Target, glycosyltransferase EpsH: MDKIAPEISVIVPVLNEAKYLEPTLDSIVNQNTNTPYELIVVDNGSTDGSLDIAKRYTDIVLRCEEPGIGATRHFGAINSNDNSRYFVFIDADTIIPGYFLAYIYEAFKTNPDLIAFSTGFKFSERSKKIKFAEGVANEYFSLRDKLNSVTLPGFNTIVRRSVYFKCGGYHNVLLEDVDFSRRIGRLGTVRYFPQIKVVNSSRRLEATGLLGTLYYYSQLDLGWELNSTWVDNLTKKVGIADLRKYIGIR

Starting minibinder: MRRFLYLLIRLQQLVRRARDGEEDDGDRERRREILREMEEVLEEQGREVEAQARRNAGAGAEAQEDSADAAEIHGAYVIVFNHARAYVERNYL

This is the structural model for those sequences.
Amino acid sequence: MDKIAPEISVIVPVLNEAKYLEPTLDSIVNQNTNTPYELIVVDNGSTDGSLDIAKRYTDIVLRCEEPGIGATRHFGAINSNDNSRYFVFIDADTIIPGYFLAYIYEAFKTNPDLIAFSTGFKFSERSKKIKFAEGVANEYFSLRDKLNSVTLPGFNTIVRRSVYFKCGGYHNVLLEDVDFSRRIGRLGTVRYFPQIKVVNSSRRLEATGLLGTLYYYSQLDLGWELNSTWVDNLTKKVGIADLRKYIGIR
Amino acid sequence: MRRFLYLLIRLQQLVRRARDGEEDDGDRERRREILREMEEVLEEQGREVEAQARRNAGAGAEAQEDSADAAEIHGAYVIVFNHARAYVERNYL
């Protein structure tokens, strides 16, 4: 009856994800591992039945009142079991392979200097344009790893608990994952492992178009590092999907 | 397009060096050179996109869709480059 203290906390932020959530949570609870882990679902105000779905998969369903995915991810971290040593941040539309948590545990055990990493991904939709965008994004992350400048995308970030808190964790800002990546990169070895792949929905590409997707995955440091107001204004004013209307590509 | 992404990351690194007070005497010219190389890559890509469109004129629907997709991709890279160039020229050149 007594539960084994988790080594890994899997943290899934949720806001109106009923269409995608069940396969994601199913992939997490069916992990092929002997490593004890907990699944923490953090709701940020869903109205679409996401909570009812989440409660079928875990007793740890939290409500974050502060709006924003950075606040939501951080709320999961600060409410995690004190014994966990590793955080795994997975978005509600990301399916992980059955070996994923076992791989994470082994990677940290055999690489004491490793403090955080991300892995490769595939989009669930396999059309020609979507596969091209997938290739560009994975190549961008691979190139950053080769240049010792890893960016950890929020849908797929693995980090040591101690380092997560040492760097201050996620802030509730626009491009919270880029902000986090810059801070954590100063503290130790951060890697990108392209050979391990999660499956992510292509809905963002479908909603924001090719330009928005390339922007999102390329993580344009030049524009976004300098002026959060500029980023807010561009996103608010035109939306990523709306940028195509201004450039006349089609 | 692997070359363009590489150049973009290198440009980002040089900007970060400038912000951190770590830039050397040659970094300003390296930033200019990277921007020129990025522009050259996009100009070549643009010529390839135009050539593909000419080859596919009058071809079937799938070939014409391929040309439209290539043009959209090229346009997205041009927008990314124009924003990066304007920013770097304003602040680091």

All structures and outcomes described here are computed predictions, and none has been tested in the laboratory.

The first round made the mutation G75Y in helix 3 of the binder, where the glycine had no steady contact with the target. On a quick pass, G75Y seemed neutral for predicted binding. The tyrosine found no lasting partner either, so the added bulk probably lay outside the working interface. The starting design remained the template, meaning the best design so far and the one on which the next mutation was made.

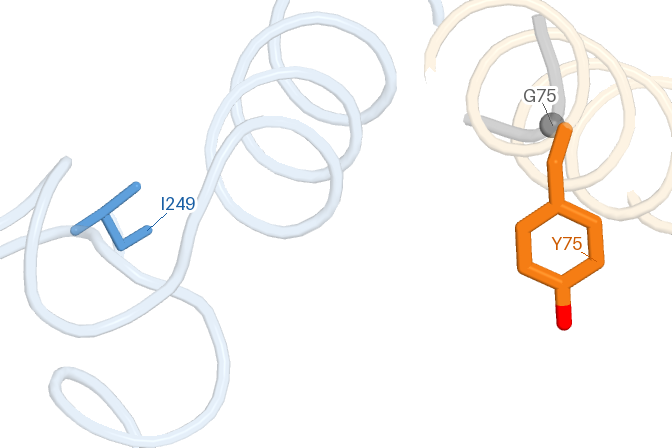
G75Y near target I249, with the old side chain in gray, the new one in orange and the target in blue. Throughout, dashed lines are the polar contacts of just the one model drawn; some don't hold up in repeat predictions, and the text doesn't count them.

Round two tried Y87I, farther along helix 3, where the tyrosine rested against target L226. This variant's predicted binding was on par with that of the template, which was kept. Isoleucine lay against the same leucine, suggesting that an aliphatic side chain could supply this hydrophobic contact about as well as an aromatic ring.

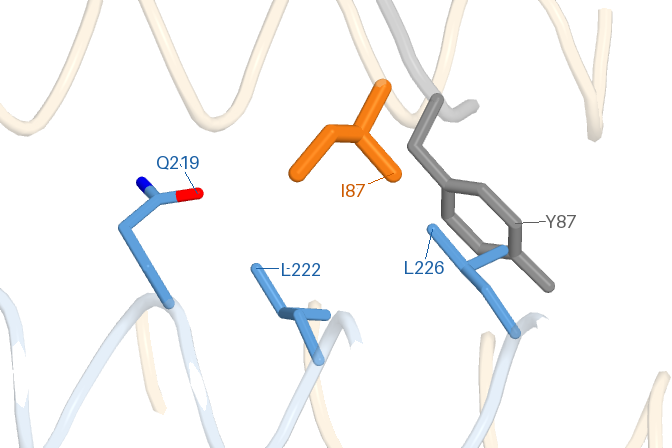
Y87I with target Q219, L222 and L226.

Round three moved to helix 1 with Q12Y. The glutamine formed a hydrogen bond with target R144 and lay against target D221 and L222. The model suggested that Q12Y greatly hindered recognition of the target, and the mutation was dropped. The variant could not be placed reliably on EpsH, leaving no new contacts to interpret. A large, rigid ring may have been unable to fit the space or reproduce the glutamine's hydrogen bond.

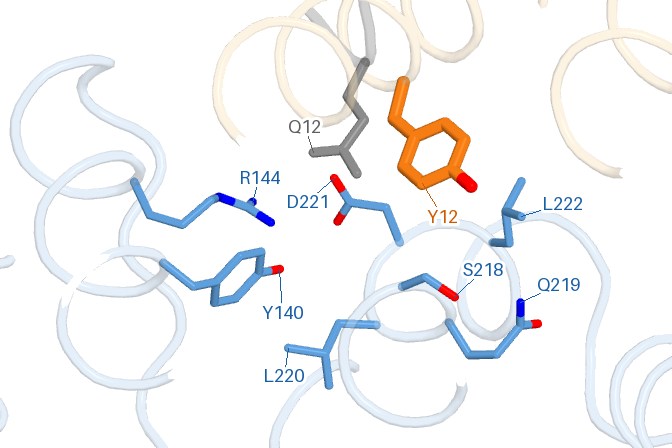
Q12Y among target residues including Y140, R144, D221 and L222.

Round four made Q12I, replacing the same hydrogen-bonding partner of target R144 with a branched, nonpolar residue. Predicted binding seemed to suffer, though less than with tyrosine, and the template kept Q12. Again the binder's placement was uncertain. Since both a large aromatic and a compact aliphatic residue fell short, the likely common cause was loss of the glutamine's amide, whose oxygen can accept a hydrogen bond from arginine.

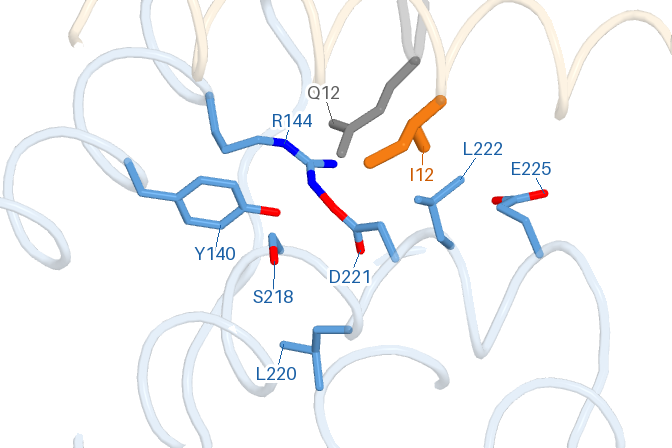
Q12I with target Y140, R144, D221, L222 and their neighbors.

Round five introduced I9L in helix 1, where the isoleucine nestled among target Y140, L143, R144 and L147. Computed binding for this variant was far weaker than the template's, so I9 stayed. No dependable bound arrangement emerged to show why. Leucine and isoleucine have the same atoms but branch at different carbons, so this patch may be sensitive to shape as well as hydrophobicity.

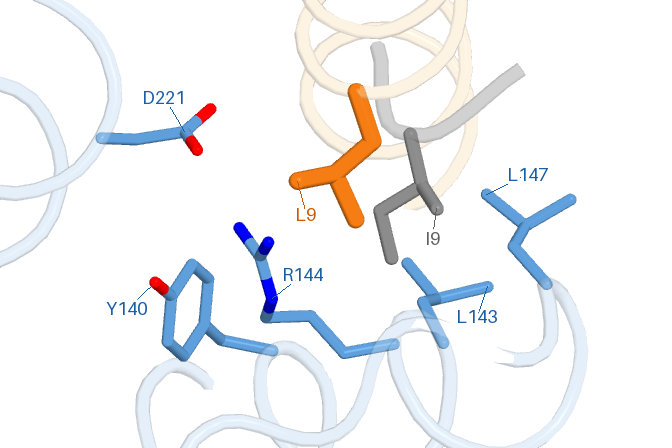
I9L with target Y140, L143, R144 and L147.

Round six combined L8N in helix 1 with Y87R in helix 3. Binder L8 only grazed target L222, while Y87 leaned on target L226. According to the model, the pair hindered recognition, and neither was kept. N8 contacted target S218 and hydrogen-bonded to its backbone, and binder Q12 gained a bond to that backbone too. R87 made only glancing contact with target Q219, L222, E225 and W230. The new hydrogen bonds may not have repaid the lost hydrophobic contact and the cost of pulling polar groups out of water, but neither mutation could be blamed alone.

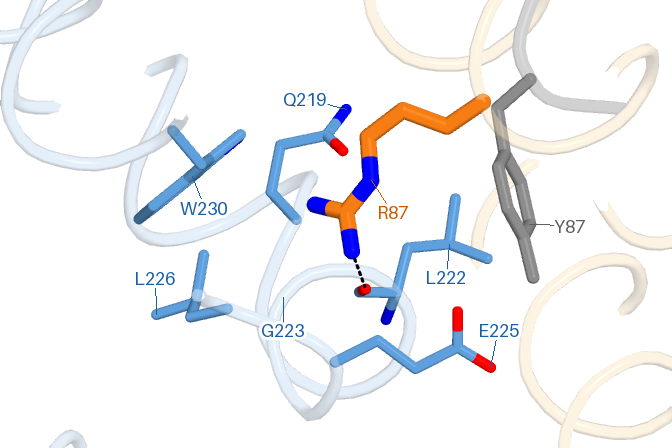
Y87R with target residues including Q219, L222, E225, L226 and W230.

Round seven tested A71I at a helix 3 position with no consistent target contact. At a glance, the mutation seemed to leave predicted binding unchanged, and the template stood. Isoleucine did not engage the target either, although binder Q12 picked up a hydrogen bond to the backbone of target S218. As at position 75, a larger side chain apparently offered little without a surface to meet.

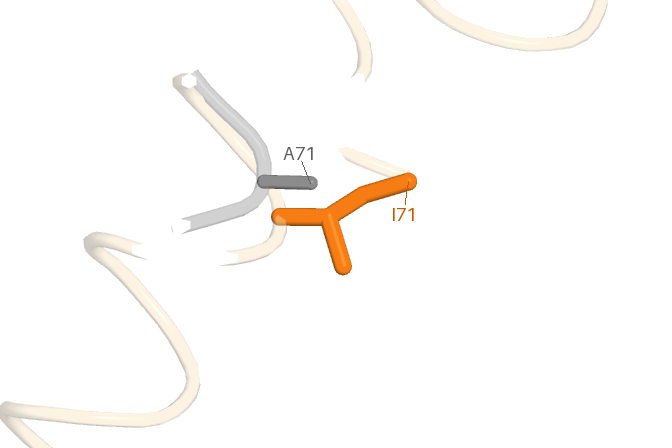
A71I, with no target residue near enough to be drawn.

Round eight paired R2V in helix 1 with D66A in helix 3. Binder R2 lay along target E139 and L143 and formed a salt bridge with E139, while D66 formed one with target K128. The double variant was predicted to bind more weakly than the template and was set aside. V2 merely brushed the arginine's former partners, and A66 had no steady contact. Losing the complementary charges was a plausible cause, although the share due to each mutation remained unknown.

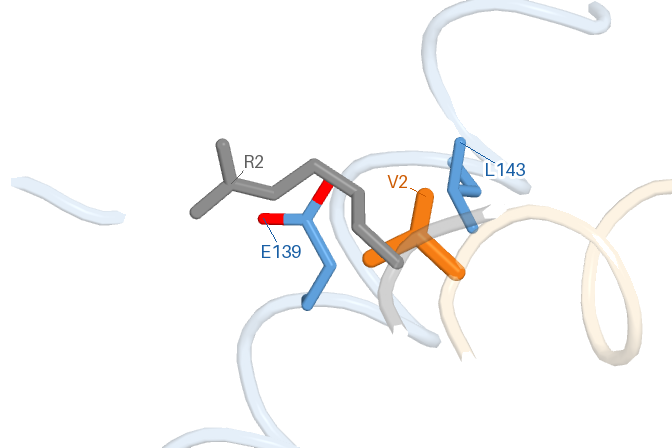
R2V with target E139 and L143.

Round nine made R19H in helix 1, where the arginine touched target E225 and L226. The model suggested little effect on recognition, and the template kept R19. Histidine had no persistent partner, and binder D69 also lost its packing against target K129. These contacts apparently contributed little in this setting.

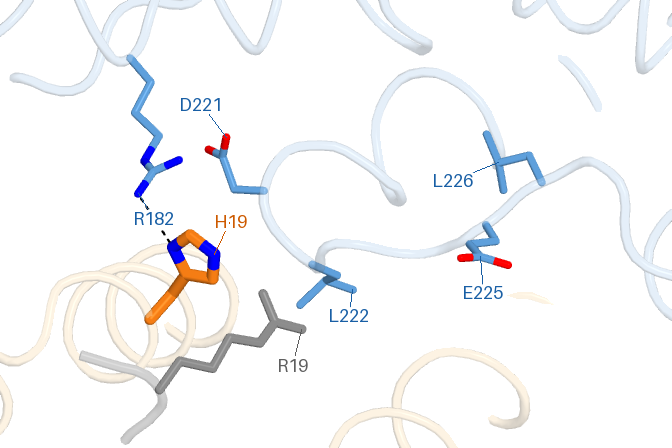
R19H with target residues including R182, E225 and L226.

Round ten brought D69L and Y77F together in helix 3. Binder D69 lay against target K129 and formed a salt bridge with it, whereas Y77 only skimmed target V136 and L214. The pair seemed to help predicted binding, and this variant became the template. L69 rested against target K128 and K129, and F77 settled against target F132 and L214. Lysine has a hydrocarbon stem beneath its charge, which can suit a leucine, and removing the tyrosine hydroxyl may have let the ring sit more comfortably among nonpolar residues. Either mutation, or both, could have produced the gain.

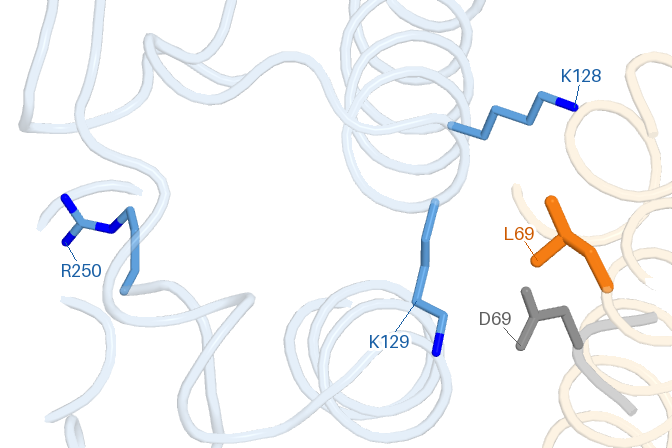
D69L with target K128, K129 and R250.

Round eleven tried L8F in helix 1 and V80M in helix 3. In the new template, L8 contacted target S218, and V80 contacted target L214 and Y215. This variant's modelled binding roughly matched the template's, so neither mutation was carried forward. F8 reached target S218 and L222, while M80 made only light contact with target L214, Y215 and S218. Elsewhere, binder L5 met target L143 and binder Q13 hydrogen-bonded to the backbone of target L147, but binder F77 lost target F132. Gains along helix 1 may have offset losses along helix 3.

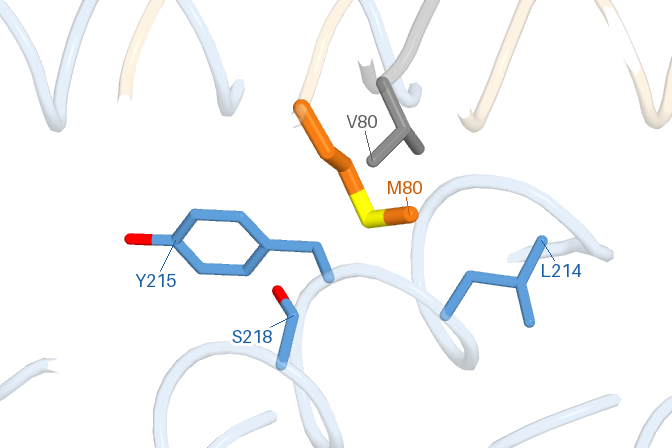
V80M with target L214, Y215 and S218.

Round twelve made R16Q in helix 1, where the binder's arginine sat against target R182, bringing positive charges close together. The model suggested that R16Q enhanced recognition, and it joined D69L and Y77F in the template. Glutamine kept the contact with R182 without the charge, so relief of repulsion was the likely reason. Nearby contacts also shifted and may have contributed: binder Q12 traded target D221 and L222 for Q219, binder V15 gained target L220, and binder Y87 gained target L222.

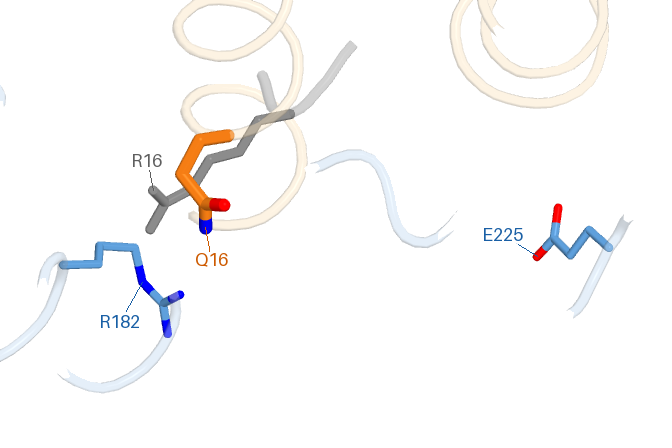
R16Q with target R182 and E225.

Round thirteen introduced I73N in helix 3, where the isoleucine lay against target F132 and L210. The mutation appeared to improve predicted binding and was added to the template. Asparagine touched the same residues, and binder F77 gained contact with target L210. A small adjustment around that ring may have helped, but the contacts did not clearly explain why a polar residue was favored beside this nonpolar surface.

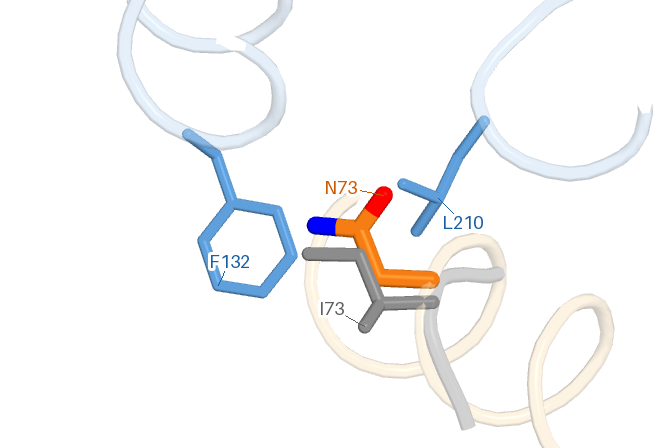
I73N with target F132 and L210.

Round fourteen tested H83P in helix 3. The histidine hydrogen-bonded to target Y215 and rested against both Y215 and W230. Binding of this variant was computed to be weaker than that of the template, which kept H83. Proline retained only the contact with W230. Binder L11 gained contact with target L222 and binder R19 bonded to its backbone, but binder M1 lost target V136, and binder Q12 lost target Q219 and L220. Proline cannot replace the histidine's hydrogen bond and lacks the backbone NH that supports a helix, so both the missing bond and a distortion of helix 3 may have mattered.

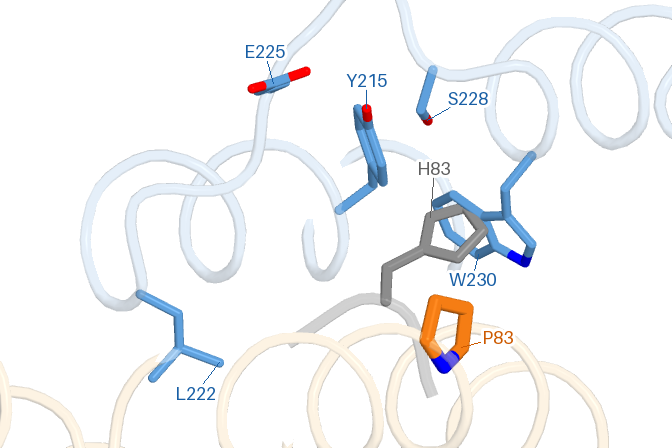
H83P with target residues including Y215, L222 and W230.

The best design overall came from round thirteen and carried R16Q, D69L, I73N and Y77F. It had a confidently modelled interface and was predicted to bind far better than the starting design.

Final sequence: MRRFLYLLIRLQQLVQRARDGEEDDGDRERRREILREMEEVLEEQGREVEAQARRNAGAGAEAQEDSALAAENHGAFVIVFNHARAYVERNYL

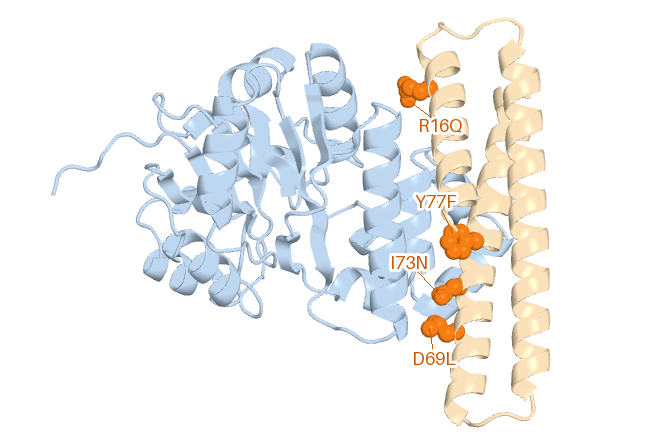
The whole final complex, with the target in pale blue, the binder in pale orange and the side chains that differ from the start as orange spheres.

Taken together, the predictions favored a binder that met EpsH with helices 1 and 3. On helix 1, the clearest preferences were for isoleucine at position 9, fitted among target Y140, L143, R144 and L147, and glutamine at position 12, hydrogen-bonded to target R144. Position 16 did better with a neutral, polar glutamine, which also hydrogen-bonded to target R182 in the final model.

On helix 3, the favored design placed L69 against target K128 and K129 and F77 against target F132, L210 and L214, though these choices were only tested together. Asparagine was preferred to isoleucine at position 73, and histidine to proline at position 83, beside target Y215 and W230. Complementary charges accompanied these contacts: binder R2 paired with target E139, binder D20 with target R186, binder E62 and D66 with target K128, and binder E72 with target K129.

The predictions argued against reshaping I9 even to leucine, replacing Q12 with aromatic or nonpolar residues, or placing a positive charge beside target R182. They also disfavored removing the charges of R2 and D66 together, or combining a polar residue at position 8 with a charged one at 87. Extra bulk at binder positions 71 and 75, which did not engage the target, brought no predicted benefit.